Researcher: The target is a transcription regulator AsnC/Lrp ligand binding domain-containing protein from the TACK group.

Target sequence: MILVSACVLIRTSHGKFKEAVERIQQIKGVARVFPVLGRYDAVADVECPSISELGSTVVRISRLAGVVFTETLVEVQKQE

Starting antibody Fv, numbered sequentially along each chain: VH: EVTLKESGPALVKPTQTLTLTCTFSGFDLSTDPVAVGWIRQPPGKALEWLANIDYNDEKYYNPSLKNRLTISKDTSKNQVVLTMTNMDPVDTATYYCARVYDGSFDVWGQGTMVTVSS VL: DIQMTQSPSSLSASVGDRVTITCLASEDIIYELAWYQQKPGKAPKLLIYAADKLESGVPSRFSGSGSGTDYTLTISSLQPEDFATYYCQQQNIHNMTFGGGTKVEIK

The two are predicted to dock like this:
Amino acid sequence: MILVSACVLIRTSHGKFKEAVERIQQIKGVARVFPVLGRYDAVADVECPSISELGSTVVRISRLAGVVFTETLVEVQKQE
Amino acid sequence: EVTLKESGPALVKPTQTLTLTCTFSGFDLSTDPVAVGWIRQPPGKALEWLANIDYNDEKYYNPSLKNRLTISKDTSKNQVVLTMTNMDPVDTATYYCARVYDGSFDVWGQGTMVTVSS
Amino acid sequence: DIQMTQSPSSLSASVGDRVTITCLASEDIIYELAWYQQKPGKAPKLLIYAADKLESGVPSRFSGSGSGTDYTLTISSLQPEDFATYYCQQQNIHNMTFGGGTKVEIK
């Protein structure tokens, strides 16, 4: 099975960063989440068996308390 | 296959410290993005969460019991240990350990009954 | 601390009935809700997580729904093996709390 991989860029509200990151790290499909400097506060690496499940995972992340905004960068699969 | 099994004393006297061990297999609490948690259930009553410890060694405690609970893990032995101080007859319950995955308890041990009595 | 209120506390039903159990949270839990089944003398079993996602191996007659503070577990056609106590649990890893339980009995 080929996994669909994506990077989810996450902006959190003031004072909610630690709580949001801790929860995101335990969501099914999230391989890791780490803090960054810049326009966003964290990046999550997501791996799912389908684009449909990726979409569901992204929606779950975006709904969490303290998550203000997300942007998802889906890895382009090489066509063979 | 994921399994968990609780062990510890069946009888504890009031004021003593209870120590429970959860021995698990089928996952790696140092690398898998999961946790192990403890839940208790007094006879005929509802479930009550006690504590979790995750693969990063982050610990979470029920706020009403936090001053009585300590959770730790020994990943080389596939064990999680819970201690609960100053036991009282109201703490009589079945104690479960369970794997925490995605904020829920997806695999449970069989439970161990702990009676607190003189 | 998020309080979880289940209703009803018990119900009687016949095989084939549609059964609905409600869980009310004291604040918005944003779909972070799980449902468990527990039979006497046994450990609980996870049925539903994230409000509406069915755990692997759980029969499709079980479904979850809801949003905000109000969540529902539905059994579309009750089977003999479904007579049990059901618990909801809000999934906040800092302070997980369970509902008081709903006992489903044979009528």

Modeller: All structures and outcomes are computed rather than measured, with each effect drawn from comparing predicted interfaces.

Researcher: The first trial pairs VH Asp54→Ser in CDR-H2 with VH Asp102→Gln in CDR-H3. What happens?

Modeller: The variant is expected to be a much weaker binder, and has no reliable pose. VH Asp54 only grazes target Gln26, but VH Asp102 forms salt bridges with target Arg23 and Arg60, plus several hydrogen bonds. Losing that charge is the likelier cause, though the trial cannot separate the swaps.

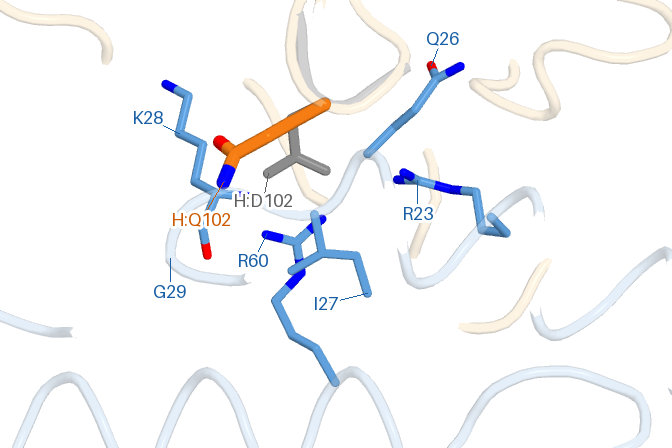
VH Asp102→Gln, overlaid on the earlier pose, with the old side chain gray, the new one orange, and target residues including Arg23, Lys28 and Arg60 blue. In every panel, a dashed line is a polar contact in that particular model; only those that persist from model to model count as bonds in the text.

Researcher: What about VL Ala50→Leu, in CDR-L2?

Modeller: Much weaker binding is expected. The alanine just reaches target Arg60, and with leucine no dependable complex emerges. The larger side chain may not fit beside that arginine.

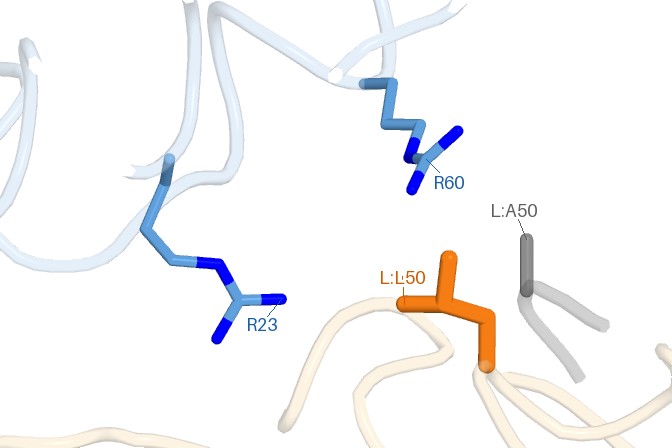
VL Ala50→Leu with target Arg23 and Arg60.

Researcher: And VH Gly103→Val, in CDR-H3?

Modeller: This too is expected to be a far weaker binder. The glycine lightly brushes target Arg23 and Gln26, while the valine variant cannot be placed with confidence. A branched side chain could crowd this spot or distort the loop carrying VH Asp102.

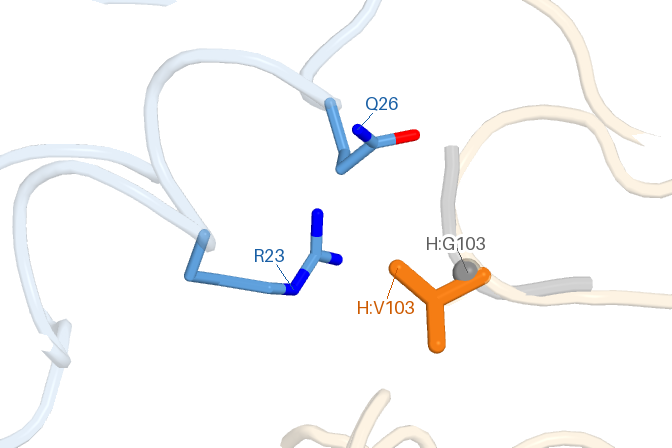
VH Gly103→Val with target Arg23 and Gln26.

Researcher: How does VL His94→Lys, in CDR-L3, fare?

Modeller: It is expected to be a stronger binder and becomes the parent sequence. Histidine rests against target Glu19 and hydrogen-bonds to target Glu22. Lysine trades these for a salt bridge with that helical Glu22, which probably explains the gain. Elsewhere, VH Glu58 no longer sits close to the like-charged target Glu22, though VH Asp102 loses its backbone hydrogen bonds to target Arg23 and Gln26.

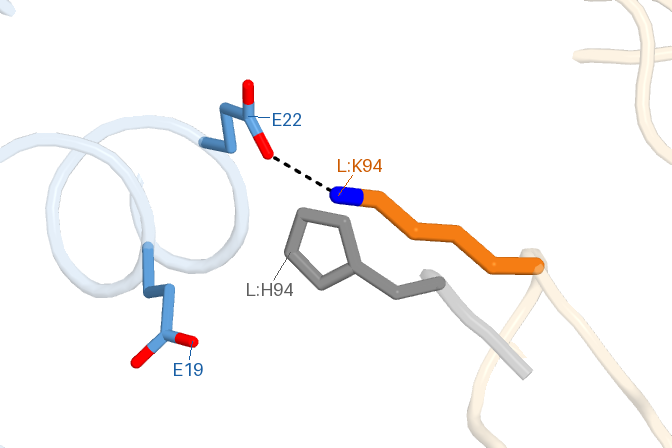
VL His94→Lys with target Glu19 and Glu22.

Researcher: What comes of VH Tyr55→Leu in CDR-H2 together with VL Tyr49→Trp in the framework?

Modeller: The pair is expected to give a much weaker binder. VH Tyr55 has only a glancing contact with target Gln25, whereas VL Tyr49 lies against target Lys28. Tryptophan may be too bulky there, but with two swaps and no trustworthy pose, the cause stays open.

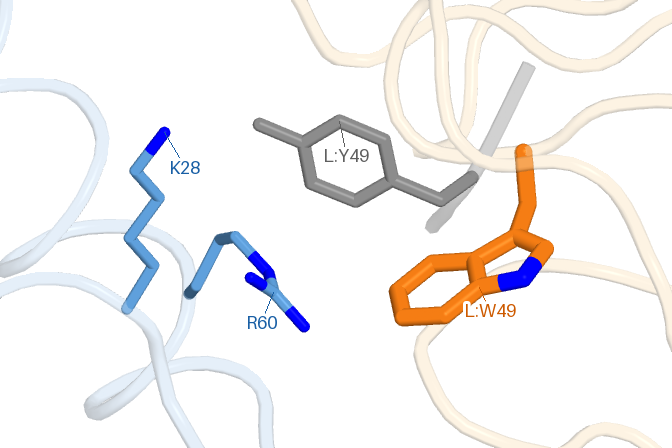
VL Tyr49→Trp with target Lys28 and Arg60.

Researcher: And VH Tyr101→Trp in CDR-H3 with VL Tyr31→Leu in CDR-L1?

Modeller: A weaker binder is expected. Like the tyrosines they replace, the tryptophan leans on target Lys28 and the leucine on target Arg63. VL Ile30 even gains contact with that arginine, so the contacts do not explain the decline, and neither swap can be singled out.

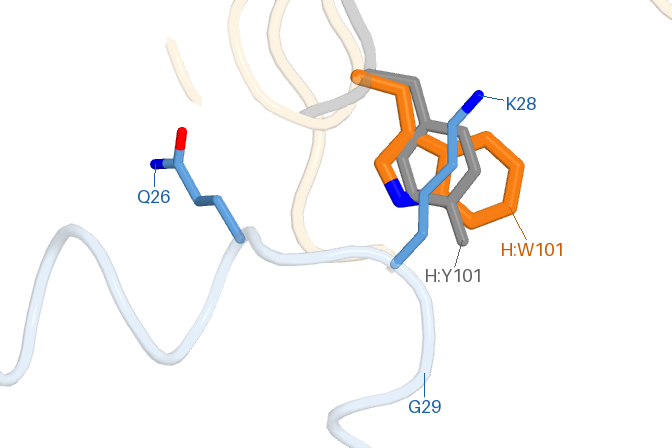
VH Tyr101→Trp with target Gln26, Lys28 and Gly29.

Researcher: What does VL Glu32→Arg do in CDR-L1?

Modeller: It is expected to make the binder much weaker. The glutamate forms a salt bridge with target Arg23, and the variant has no convincing pose. Reversing the charge presumably turns attraction into repulsion.

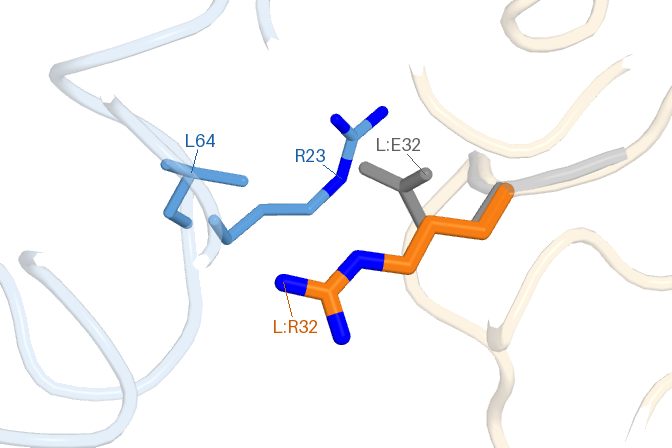
VL Glu32→Arg, overlaid on the earlier pose, with target Arg23 and Leu64.

Researcher: How about VL Ile93→Pro, in CDR-L3?

Modeller: Compared with the parent sequence, it is expected to be a weaker binder. Isoleucine sits against target Gln26, while proline only skims target Arg23 and Gln26. VL Ile30 also shifts its contact from target Ala65 to Arg63. Proline's compact ring probably lacks the reach to cover the helix surface.

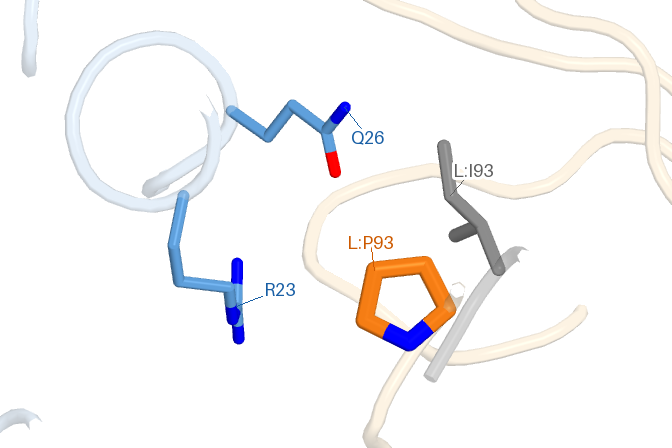
VL Ile93→Pro with target Arg23 and Gln26.

Researcher: And VL Ile93→Tyr at the same position?

Modeller: Predicted binding is about the same, so the parent sequence keeps isoleucine. Tyrosine preserves the packing against target Gln26, and VL Ile30 adds a contact with target Arg63. This suggests that reaching the glutamine matters more than whether the side chain is aliphatic or aromatic.

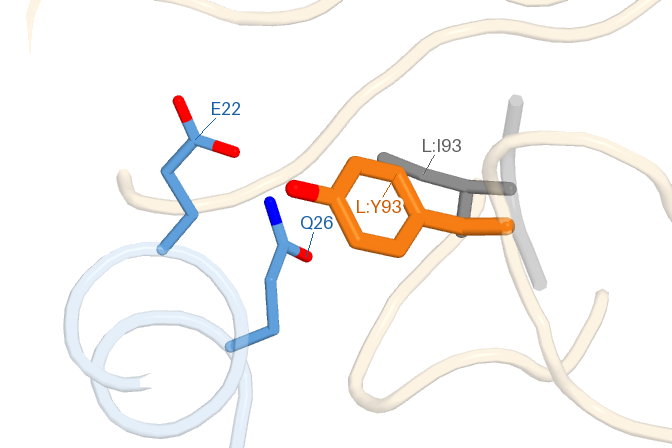
VL Ile93→Tyr with target Glu22 and Gln26.

Researcher: What happens with VL Glu32→Tyr?

Modeller: The expectation is a far weaker binder, with no reliable pose. Tyrosine cannot replace the glutamate's salt bridge to target Arg23. Since a neutral and a positive replacement both fare badly, the acid itself seems important, although both are also bulkier.

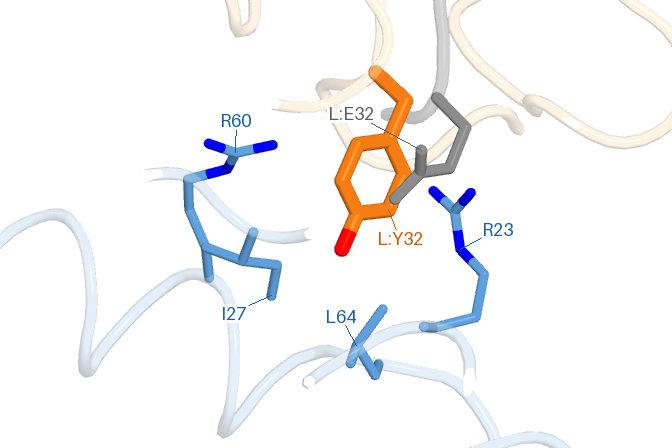
VL Glu32→Tyr with target Arg23, Ile27, Arg60 and Leu64.

Researcher: And VL Ile30→Tyr, also in CDR-L1?

Modeller: This variant is expected to be a stronger binder, and the swap joins VL Lys94 in the parent sequence. Isoleucine contacts target Ala65, whereas tyrosine covers both Leu64 and Ala65 in that target loop. Its broad ring plausibly buries more of this nonpolar patch. In addition, VL Glu32 now meets target Leu64, VL Tyr49 meets target Arg60, and VH Asp102 regains its backbone hydrogen bond to target Arg23.

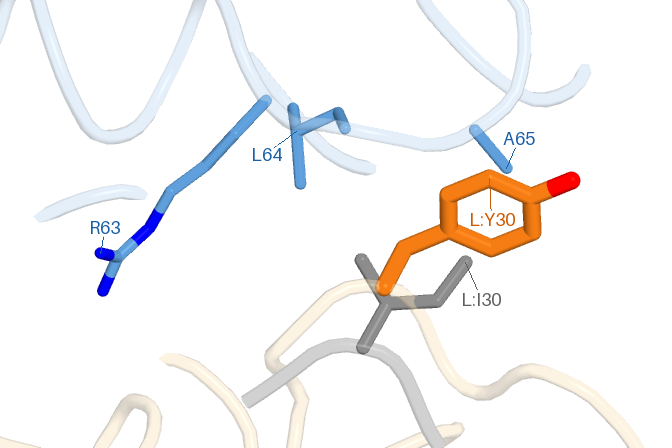
VL Ile30→Tyr with target Arg63, Leu64 and Ala65.

Researcher: What about its neighbor, VL Tyr31→Arg?

Modeller: That is expected to be a much weaker binder. The tyrosine lies against target Arg63, and the variant cannot be confidently positioned. An aromatic ring suits arginine's flat, charged end, whereas a second arginine would likely repel it.

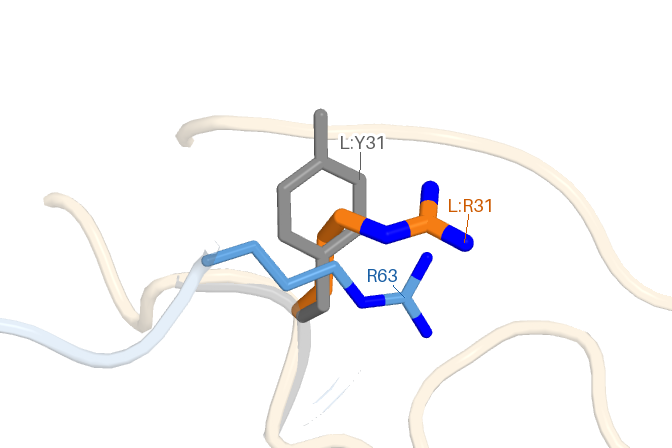
VL Tyr31→Arg, overlaid on the earlier pose, with target Arg63.

Researcher: How do VH Tyr55→Arg in CDR-H2 and VL Lys53→Gln in CDR-L2 fare together?

Modeller: They are expected to yield a stronger binder, and both enter the parent sequence. VH residue 55 only grazes target Gln25 before and after. VL Lys53 rests on target Arg60 but puts a positive charge near target Arg63, while glutamine keeps the packing without the charge. Relief of that repulsion is a reasonable explanation, but neither swap is tested alone.

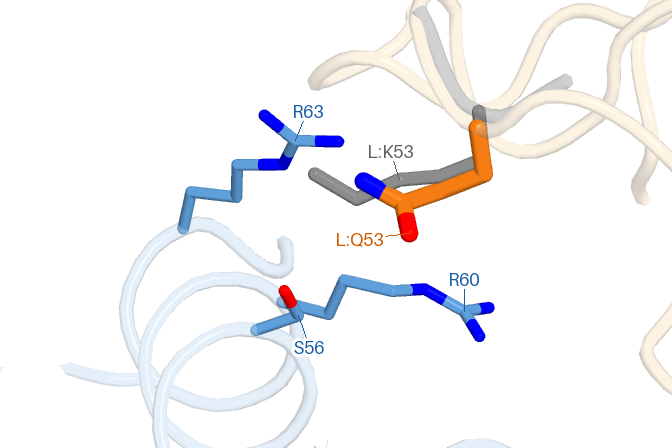
VL Lys53→Gln with target Ser56, Arg60 and Arg63.

Researcher: What does VH Gly103→Pro do?

Modeller: Weaker binding is expected. Proline presses against target Arg23 and Gln26, which glycine hardly reaches. However, VH Asp102 loses its backbone hydrogen bond to that arginine, and VL Ile93 its contact with that glutamine. Taken with the valine result, this suggests that a side chain here disturbs its neighbors.

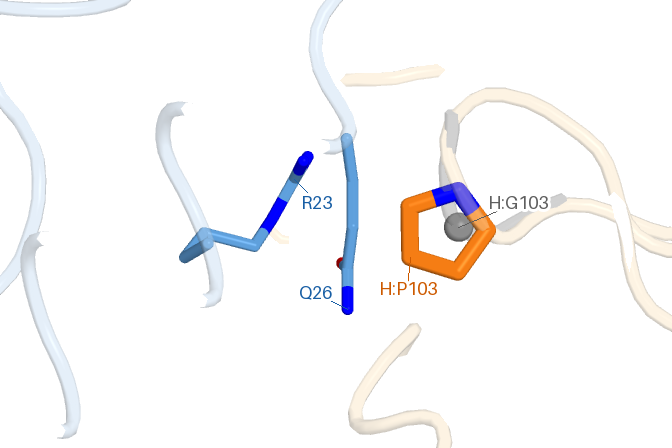
VH Gly103→Pro with target Arg23 and Gln26.

Researcher: And VH Asp102→Ser?

Modeller: It is expected to be a far weaker binder. Serine still contacts target Lys28 and hydrogen-bonds to its backbone, but the salt bridges to target Arg23 and Arg60 give way to hydrogen bonds with Arg60 alone, and packing against target Ile27 disappears. VL Glu32 gains a salt bridge to target Arg60 and VL Gln53 a hydrogen bond to target Ser56, yet both, along with VL Tyr49, lose packing against the arginine pair. Apparently a neutral polar group cannot stand in for this carboxylate.

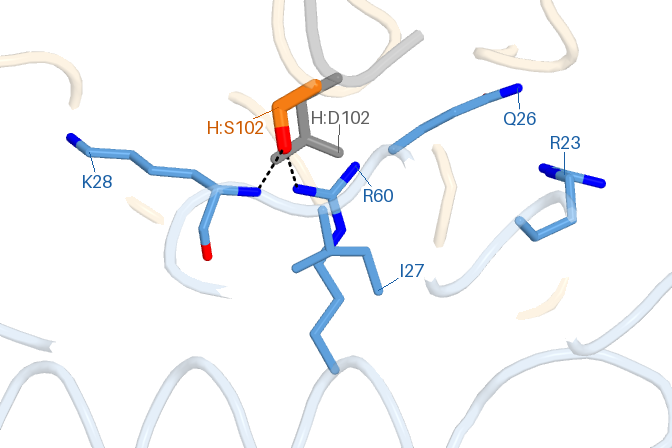
VH Asp102→Ser with target Arg23, Gln26, Ile27, Lys28 and Arg60.

Researcher: How does VL Ile93→Pro fare in the current parent sequence?

Modeller: Again a weaker binder is expected. Isoleucine's packing against target Gln26 is reduced to faint contact with target Arg23 and Gln26. No other contacts change this time, which points to a local cause, either shorter reach or a constrained backbone.

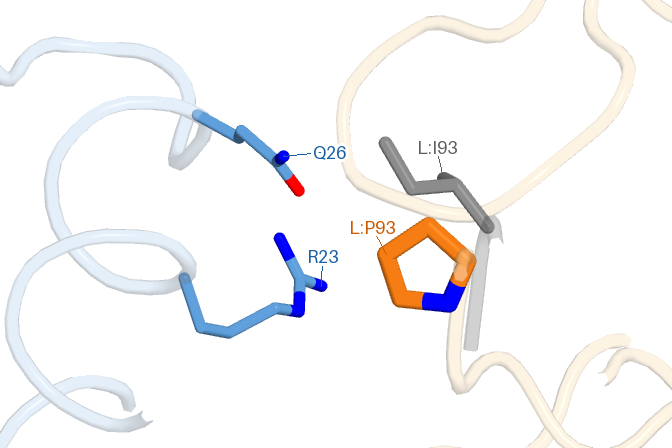
VL Ile93→Pro with target Arg23 and Gln26.

Researcher: Which design comes out best overall?

Modeller: The one carrying VH Tyr55→Arg with VL Ile30→Tyr, Lys53→Gln and His94→Lys. It is expected to be a much stronger binder than the start, and its interface is predicted with confidence.

Its sequence: VH: EVTLKESGPALVKPTQTLTLTCTFSGFDLSTDPVAVGWIRQPPGKALEWLANIDRNDEKYYNPSLKNRLTISKDTSKNQVVLTMTNMDPVDTATYYCARVYDGSFDVWGQGTMVTVSS VL: DIQMTQSPSSLSASVGDRVTITCLASEDIYYELAWYQQKPGKAPKLLIYAADQLESGVPSRFSGSGSGTDYTLTISSLQPEDFATYYCQQQNIKNMTFGGGTKVEIK

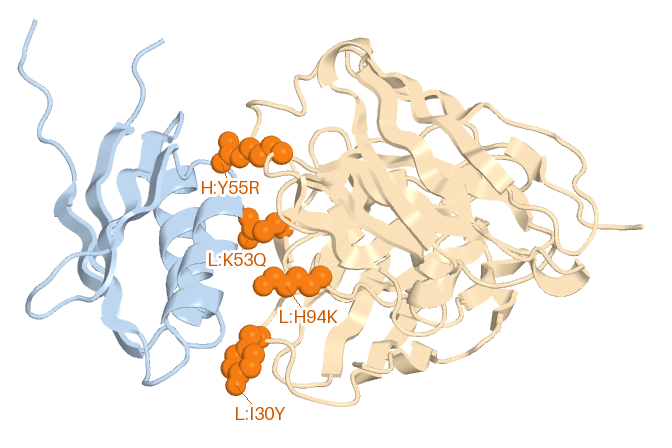
The whole final complex, with the target pale blue, the binder pale orange, and side chains that differ from the start as orange spheres.

Researcher: What does this target want from a binder?

Modeller: The predictions favor acids facing its largely basic surface, above all VH Asp102 at target Arg23 and Arg60, and VL Glu32 at target Arg23. VL Asp52 and Glu55 also pair with target Arg63 and Lys28 respectively, though no trial tests them. At the acidic target Glu22, the preference reverses, favoring lysine at VL 94.

Around these charges, they favor an aromatic ring at VL 30 over target Leu64 and Ala65, and isoleucine or tyrosine at VL 93 against target Gln26. The tyrosine at VL 31 appears worth keeping. So do those at VL 49 and VH 101, along with a neutral residue at VL 53, although that evidence comes only from paired swaps.

They disfavor removing either key acid, placing positive charge at VL 31 or 32 beside the target's arginines, putting proline at VL 93, and enlarging VL Ala50 or VH Gly103, where even a lightly contacting residue seems to need to stay small.